Designing a minibinder against a BrnT family toxin

The target is a bacterial BrnT family toxin: MDFEFEWDLEKAGRNIDKHGIAFEEAATLFAIDPNSITLLDPRGDFGEERYIEIGFSDRGRLLVVVYTERNECIRIISARRPTPQEARHYDQG

The starting design is a minibinder of 76 residues: NNSLPTLEEIRESNVNPLETIKEILENRPGFSKETVEEQYQALLEAYKKEKADMSAKEILKLAAFALAIKRWLRSQ

Backbone model:
Amino acid sequence: MDFEFEWDLEKAGRNIDKHGIAFEEAATLFAIDPNSITLLDPRGDFGEERYIEIGFSDRGRLLVVVYTERNECIRIISARRPTPQEARHYDQG
Amino acid sequence: NNSLPTLEEIRESNVNPLETIKEILENRPGFSKETVEEQYQALLEAYKKEKADMSAKEILKLAAFALAIKRWLRSQ
């Protein structure tokens, strides 16, 4: 069942170093926040659309997760804490 | 009577979550936005009760099923 979520291990390590967020935690957002917001990421490139999900992880913190969808899998690219503006956007819906 | 997978069925399953939810919701009659929302909420409540006993792999599998359901709900 490894194809439900995937990521590059080197990027996952850098994300922890830079943002303090494990991609395993980021993935829980998709399971537990029924009110998460999905946006198209305008920074998507050649033939691969990127999405942004804003919502709460199972550790109770609000995250911004950038991902793509490939072959019925979710590929996590980055995860960070929101800006205050993004947090207000989530609260407003 | 048609239903979405329960948490126990998800934990025991070896199938592709996105493909499975798409196949169920597109090919079986009797699903409305309201009934799917009810079953999604039941899944979340089961997760709250069982998460301490779930492996990381099981939690990630649930996350993929939940995502597929949320996407269908948004498309209605």

Every structure and every verdict on binding here comes from computation, not measurement.

The first variant combines A63L and R74L and is predicted to bind more weakly than the starting design. In the binder's fourth helix, Ala63 rests against target Phe5, Phe30 and Ala31, while Arg74 hydrogen-bonds to target Ser36 and Thr38 and pairs with Glu53. The variant cannot be placed reliably, but leucine may crowd the first site and cannot supply the polar bonds of the second.

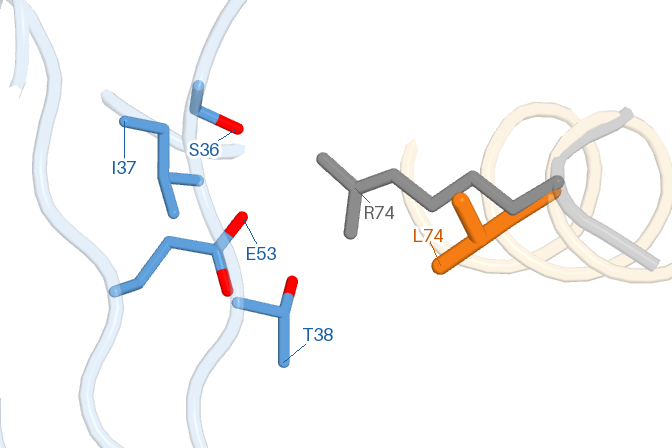
R74L laid onto the starting pose, with the old side chain gray, the new one orange and target Ser36, Thr38 and Glu53 blue. The close-ups each come from a single predicted structure, whose polar contacts are dashed; the discussion ignores those that don't recur across predictions.

The calculation disfavors A64E, K70R and R74Y together and finds no dependable pose. Binder Ala64 lies against target Glu4 and Phe5, where a glutamate could meet charge repulsion. The other mutations disturb the binder's Lys70 and Arg74, both hydrogen-bonded to the target loop containing Ser36.

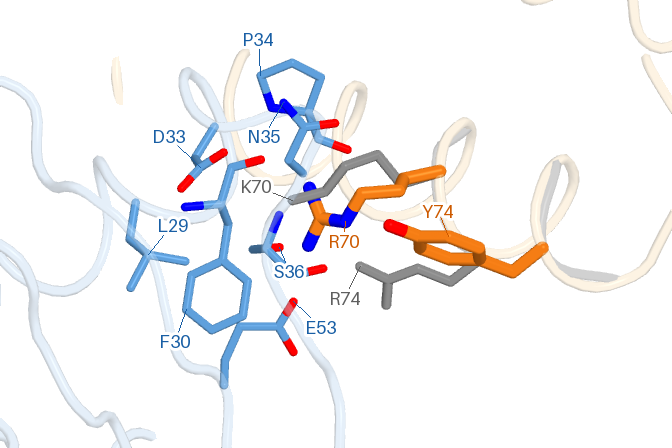
R74Y and K70R superimposed on the starting pose, near target Asp33, Ser36 and Glu53.

With E19D, L60Y and L67I, predicted binding is weaker. Binder Glu19 only grazes target Glu72, whereas Leu60 meets target Phe5 and Trp7, and Leu67 meets target Phe30 and Ile74. A larger ring or an earlier branch may fit these hydrophobic surfaces poorly, though the variant's placement is uncertain.

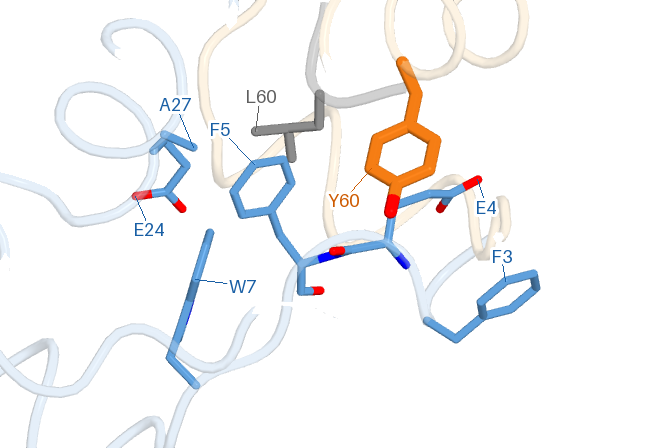
L60Y superimposed on the starting pose, near target Phe5, Trp7 and Glu24.

N2P with R74K leaves predicted binding about the same, so the starting design remains the current lead. Binder position 2 makes no lasting contact. Lys74 keeps the hydrogen bond to the backbone of target Ser36 but loses arginine's other bonds, while binder Arg71 gains packing against target Glu69. A long, positive hydrogen-bond donor may be sufficient at position 74.

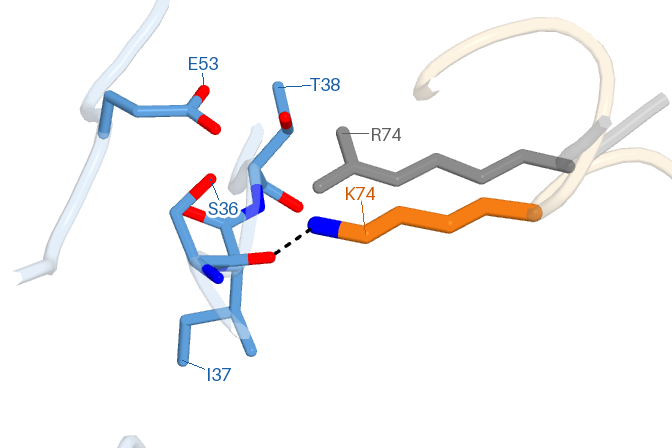
R74K beside target Ser36, Thr38 and Glu53.

A variant carrying Y40M, A63W and L67M is disfavored. It replaces binder residues that touch target Pro34, the patch around Phe5 and Ala31, and Phe30 and Ile74, respectively. Tryptophan plausibly overfills the space that alanine occupies, but without a reliable pose no single mutation can be blamed.

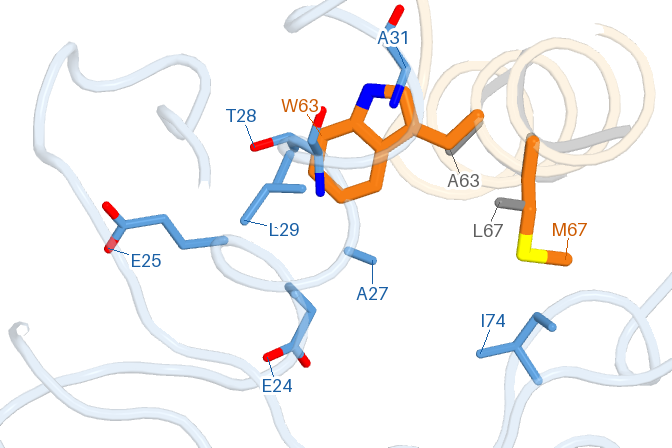
A63W and L67M laid onto the starting pose, with target Ala27, Thr28, Ala31 and Ile74.

N14Q, L67Y and K70D give a design predicted to bind more weakly, with no trustworthy pose. Binder Asn14 has no stable partner. Aspartate at 70 cannot donate lysine's hydrogen bonds to the target's Asp33 backbone and Ser36, and tyrosine at 67 may be too large or polar beside target Phe30 and Ile74.

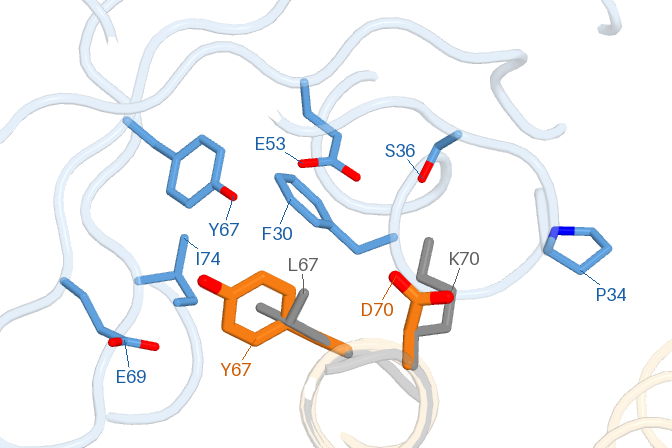
K70D and L67Y laid onto the starting pose, with target Phe30, Ser36, Glu53 and Ile74.

The variant with K57E and L62F is predicted to bind more tightly and becomes the current lead. Binder Leu62 lay against target Ala31; Phe62 reaches Ile32, a suitably nonpolar partner for its ring. Glu57 only brushes target Met1. Elsewhere, binder Lys22 gains a salt bridge to target Glu72, and packing shifts around binder Leu18, Leu60 and Ala63. The ring is a plausible contributor, but its effect is not isolated.

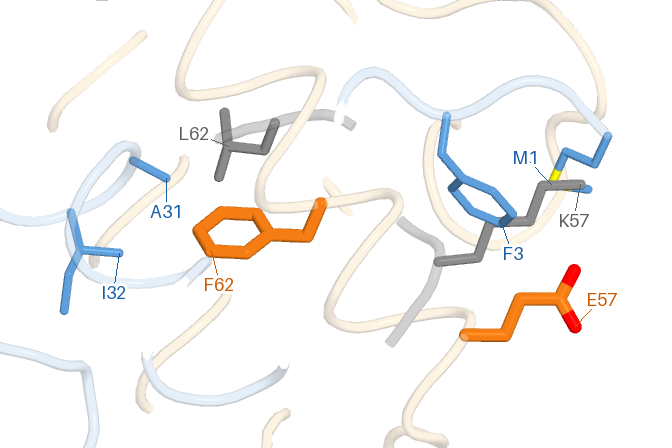
K57E and L62F with target Met1, Phe3, Ala31 and Ile32.

E26D, L44V and K48L are strongly favored by the calculation, and all three pass into the current lead. In the binder's third helix, Val44 keeps leucine's contact with target Ile32 using less bulk. Leu48 settles against target Asp58, where lysine had no lasting contact, and binder Lys51 now reaches Asp58 too. Position 26 stays off the interface. The smaller valine and the new leucine may together let this helix lie more closely along the target.

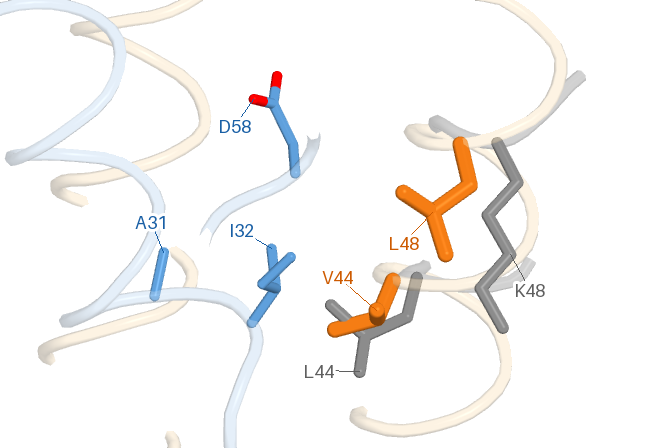
L44V and K48L with target Ala31, Ile32 and Asp58.

P17G, E57K and I59A make no appreciable difference to the prediction and are not kept. The backbone of binder Gly17 hydrogen-bonds to target Glu4, Lys57 touches target Met1 as well as Phe3, and Ala59 gives up a faint contact with target Thr28. Binder Lys51 loses a hydrogen bond to the target's Asp58 backbone, so gains and losses may cancel.

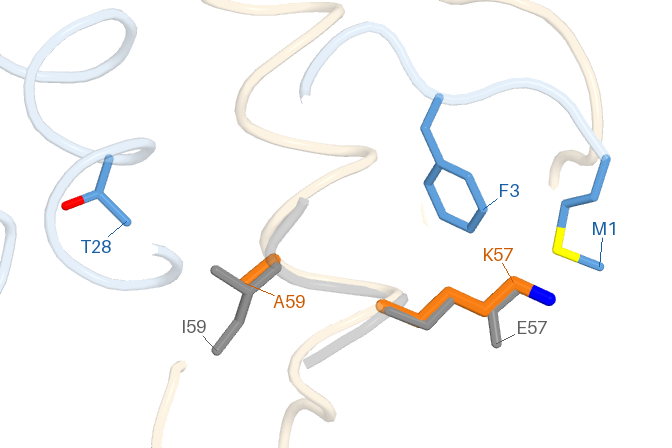
E57K and I59A near target Met1, Phe3 and Thr28.

Predicted binding falls sharply with L60K, A64M and L67F. Binder positions 60 and 67 keep their partners, and Met64 adds target Phe5 to its contact with Glu4. However, binder Lys22 loses its salt bridge to target Glu72, and Arg74 its bond to the target's Pro34 backbone. The larger side chains may displace the helix, and lysine may suit target Trp7 less well than leucine does.

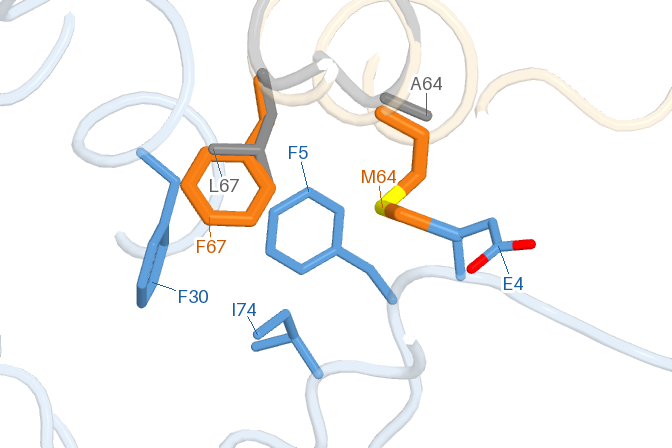
L67F and A64M against target Glu4, Phe5, Phe30 and Ile74.

E8A with A56S is neutral in the calculation, and the current lead stands. Binder position 8 remains out of contact. Ser56, in a binder loop, hydrogen-bonds to target Glu24, which alanine scarcely reached. Such a bond may bring little because it replaces bonds to water.

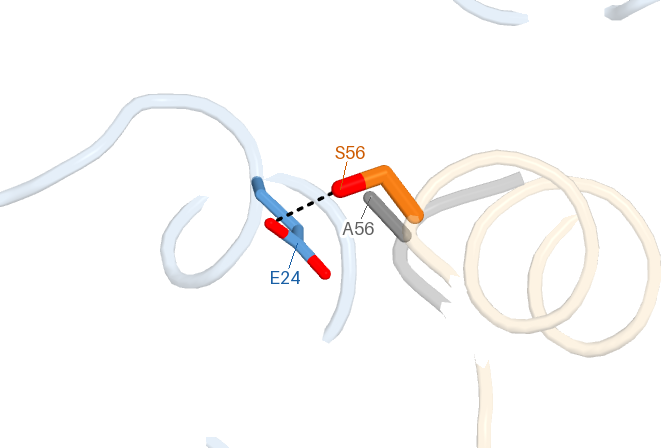
A56S beside target Glu24.

The pair V44L and A56P is strongly disfavored. Restored Leu44 still touches target Ile32, but binder Leu48 loses target Asp58, and Pro56 loses the slight contact with target Glu24. This fits the idea that a smaller residue at 44 helps seat the third helix, although proline could equally distort the loop that follows it.

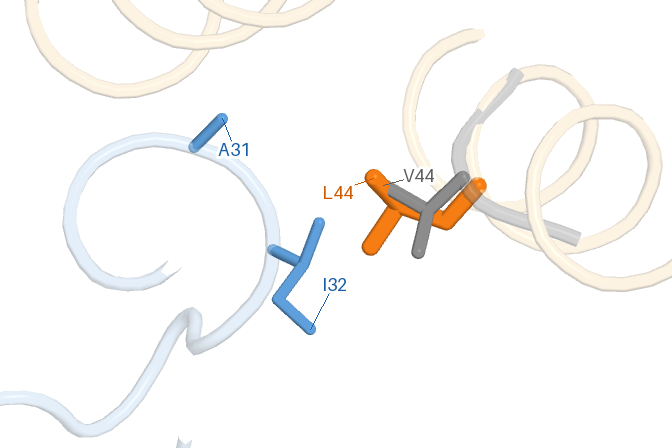
V44L beside target Ala31 and Ile32.

Combining K22R, Y40P and L48G gives much weaker predicted binding and no credible pose. In the current lead, Lys22 pairs with target Glu72, Tyr40 hydrogen-bonds to the target's Ala31 backbone, and Leu48 meets target Asp58. Proline and glycine remove the latter two side-chain contacts, and both are likely to destabilize the third helix.

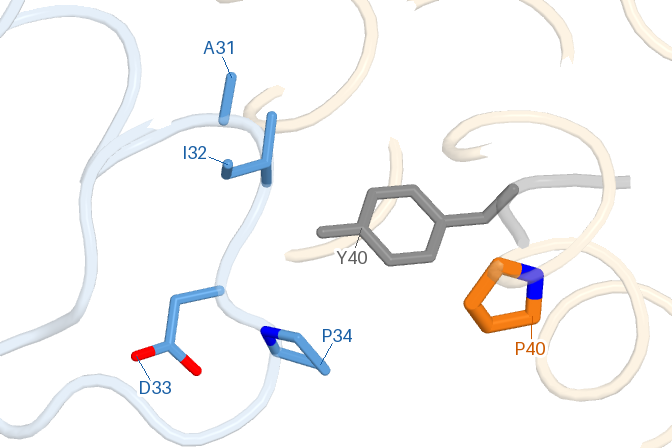
Y40P superimposed on the earlier design's pose, near target Ala31, Ile32 and Pro34.

The calculation favors L18S, A56S and L73I, making this variant the current lead. In the binder's second helix, Ser18 trades leucine's packing against target Glu72 for glancing contacts with Glu4 and Glu72. Ser56 hardly reaches target Glu24, and position 73 remains without a partner. Meanwhile, binder Lys51 gains a salt bridge to target Asp58, and Phe62 adds target Ala31. Serine may suit acidic surroundings better than leucine, but the mutated residues' own contacts do not explain the gain.

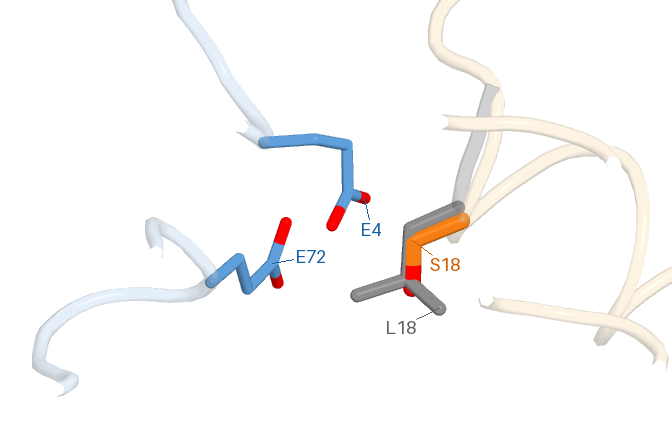
L18S near target Glu4 and Glu72.

With K61E and K70D, the binder is predicted to bind far more weakly and cannot be placed with confidence. Binder Lys61 had touched target Met1, while Lys70 had hydrogen-bonded to target Ser36 and the backbones of Phe30 and Asp33. Backbone carbonyls need a donor, so a short, negative aspartate is probably a poor substitute. Both variants containing K70D are disfavored, though neither isolates it.

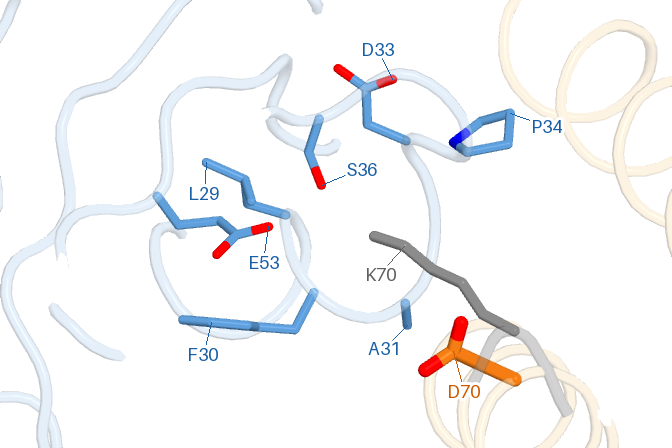
K70D among target Phe30, Asp33, Pro34 and Ser36.

S18V, Y40L and A63S are heavily disfavored as a set. Val18 has no lasting contact, and Leu40 loses both tyrosine's hydrogen bond to the target's Ala31 backbone and its packing against Pro34. Ser63 still meets target Phe5 but brings a hydroxyl to a nonpolar surface, and binder Phe62 loses target Ile32. A loosened hold on the target from Ala31 to Pro34 is a likely explanation.

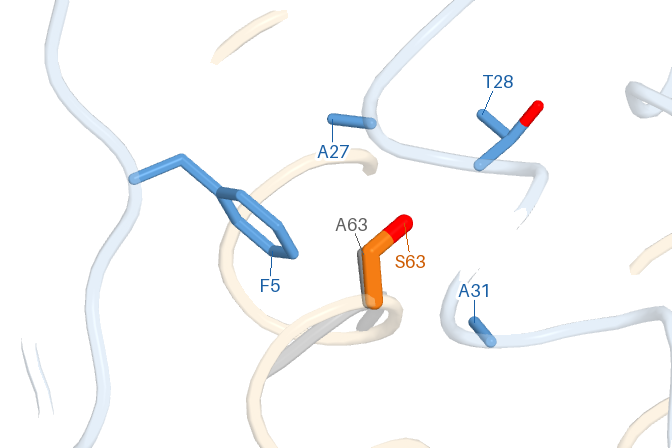
A63S with target Phe5, Ala27, Thr28 and Ala31.

S56H with R71K weakens predicted binding. Binder His56 gains packing against target Trp7 and Glu24 and hydrogen-bonds to the latter, but Lys71 only skims target Glu69, where arginine formed a salt bridge. Losing that ion pair may outweigh whatever histidine adds.

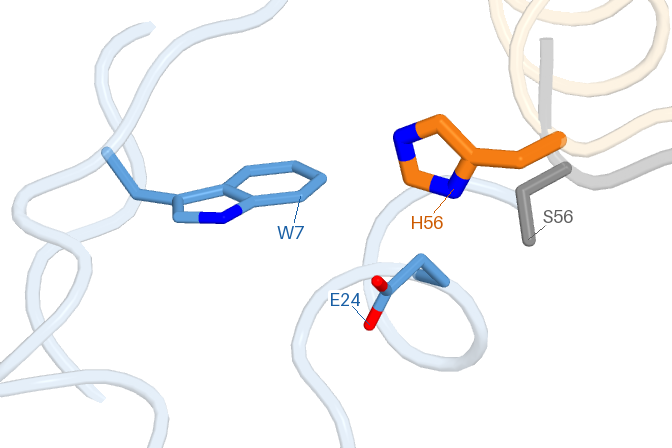
S56H beside target Trp7 and Glu24.

A variant bearing E57F, K61V and F62Y is predicted to bind much more weakly. Binder positions 57 and 61 shift from target Met1 to Phe3, and Tyr62 retains target Ala31 and Ile32. Farther away, binder Leu48 loses target Asp58. That loss, or the new hydroxyl beside nonpolar residues, may be costly, but the contacts do not settle the cause.

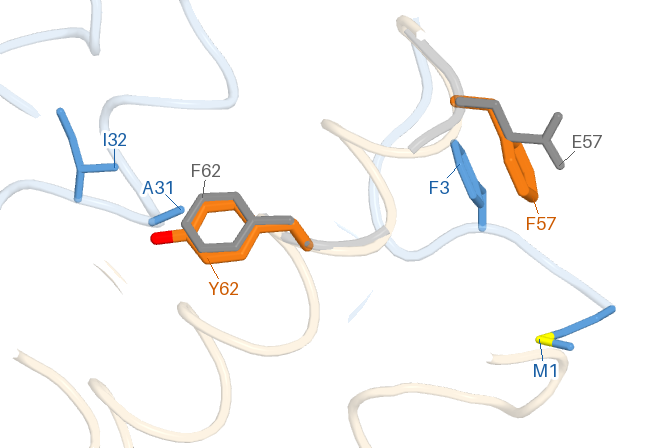
F62Y and E57F with target Met1, Phe3, Ala31 and Ile32.

Y40L and R74Q together are disfavored. Neither new side chain holds a contact, so the binder loses Tyr40's interactions with target Ala31 and Pro34, and Arg74's hydrogen bonds to the target backbone at Pro34 and Ser36. Since lysine was tolerated at 74, glutamine may lack the necessary reach or charge.

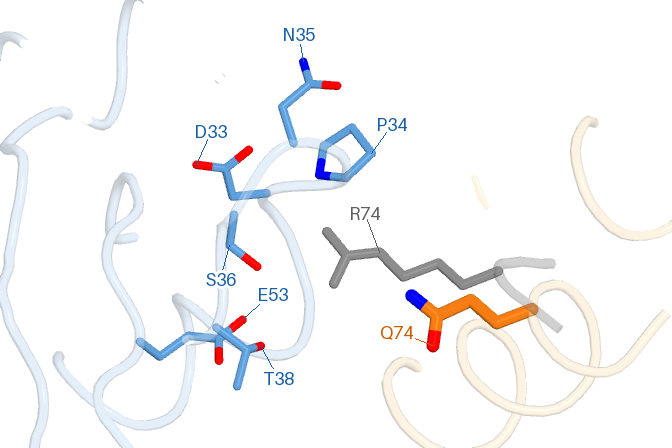
R74Q near target Pro34, Ser36, Thr38 and Glu53.

The best design overall carries L18S, E26D, L44V, K48L, A56S, K57E, L62F and L73I. It is predicted to bind far more tightly than the starting design, and its interface is modelled with confidence.

Its sequence is: NNSLPTLEEIRESNVNPSETIKEILDNRPGFSKETVEEQYQALVEAYLKEKADMSSEEILKFAAFALAIKRWIRSQ

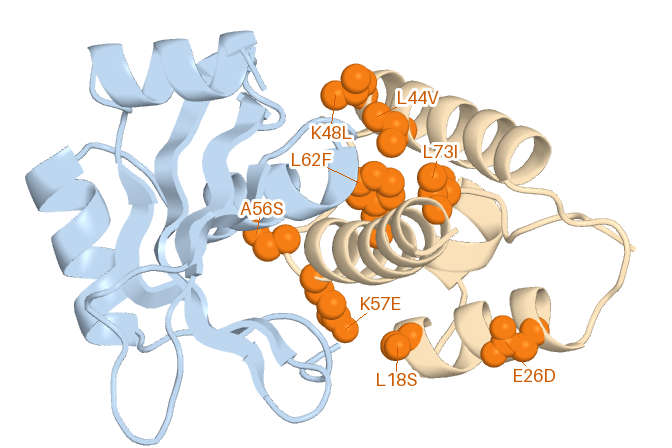
The final complex, with the target pale blue, the binder pale orange and side chains that differ from the start as orange spheres.

Against this target, the predictions favor a binder whose fourth helix presents a closely fitted nonpolar face: Leu60 on target Trp7, Phe62 on target Ala31 and Ile32, and Leu67 on target Phe30, with small alanines at 63, 64 and 66. They also favor long, positive side chains farther along that helix. Binder Lys70 and Arg74 donate hydrogen bonds to the target between Phe30 and Ser36, with lysine tolerated at 74, and binder Arg71 pairs with target Glu69.

On the binder's third helix, the favored arrangement has Tyr40 reaching target Ala31 and Pro34, a compact Val44 on target Ile32, and Tyr47, Leu48 and Lys51 gathered around target Asp58. Because the mutations come in groups, each single-position preference is an inference. Taken together, the predictions argue against extra bulk at binder positions 63, 64 and 67, an acid at 70, an uncharged residue at 74, replacing Tyr40, and proline or glycine in the third helix.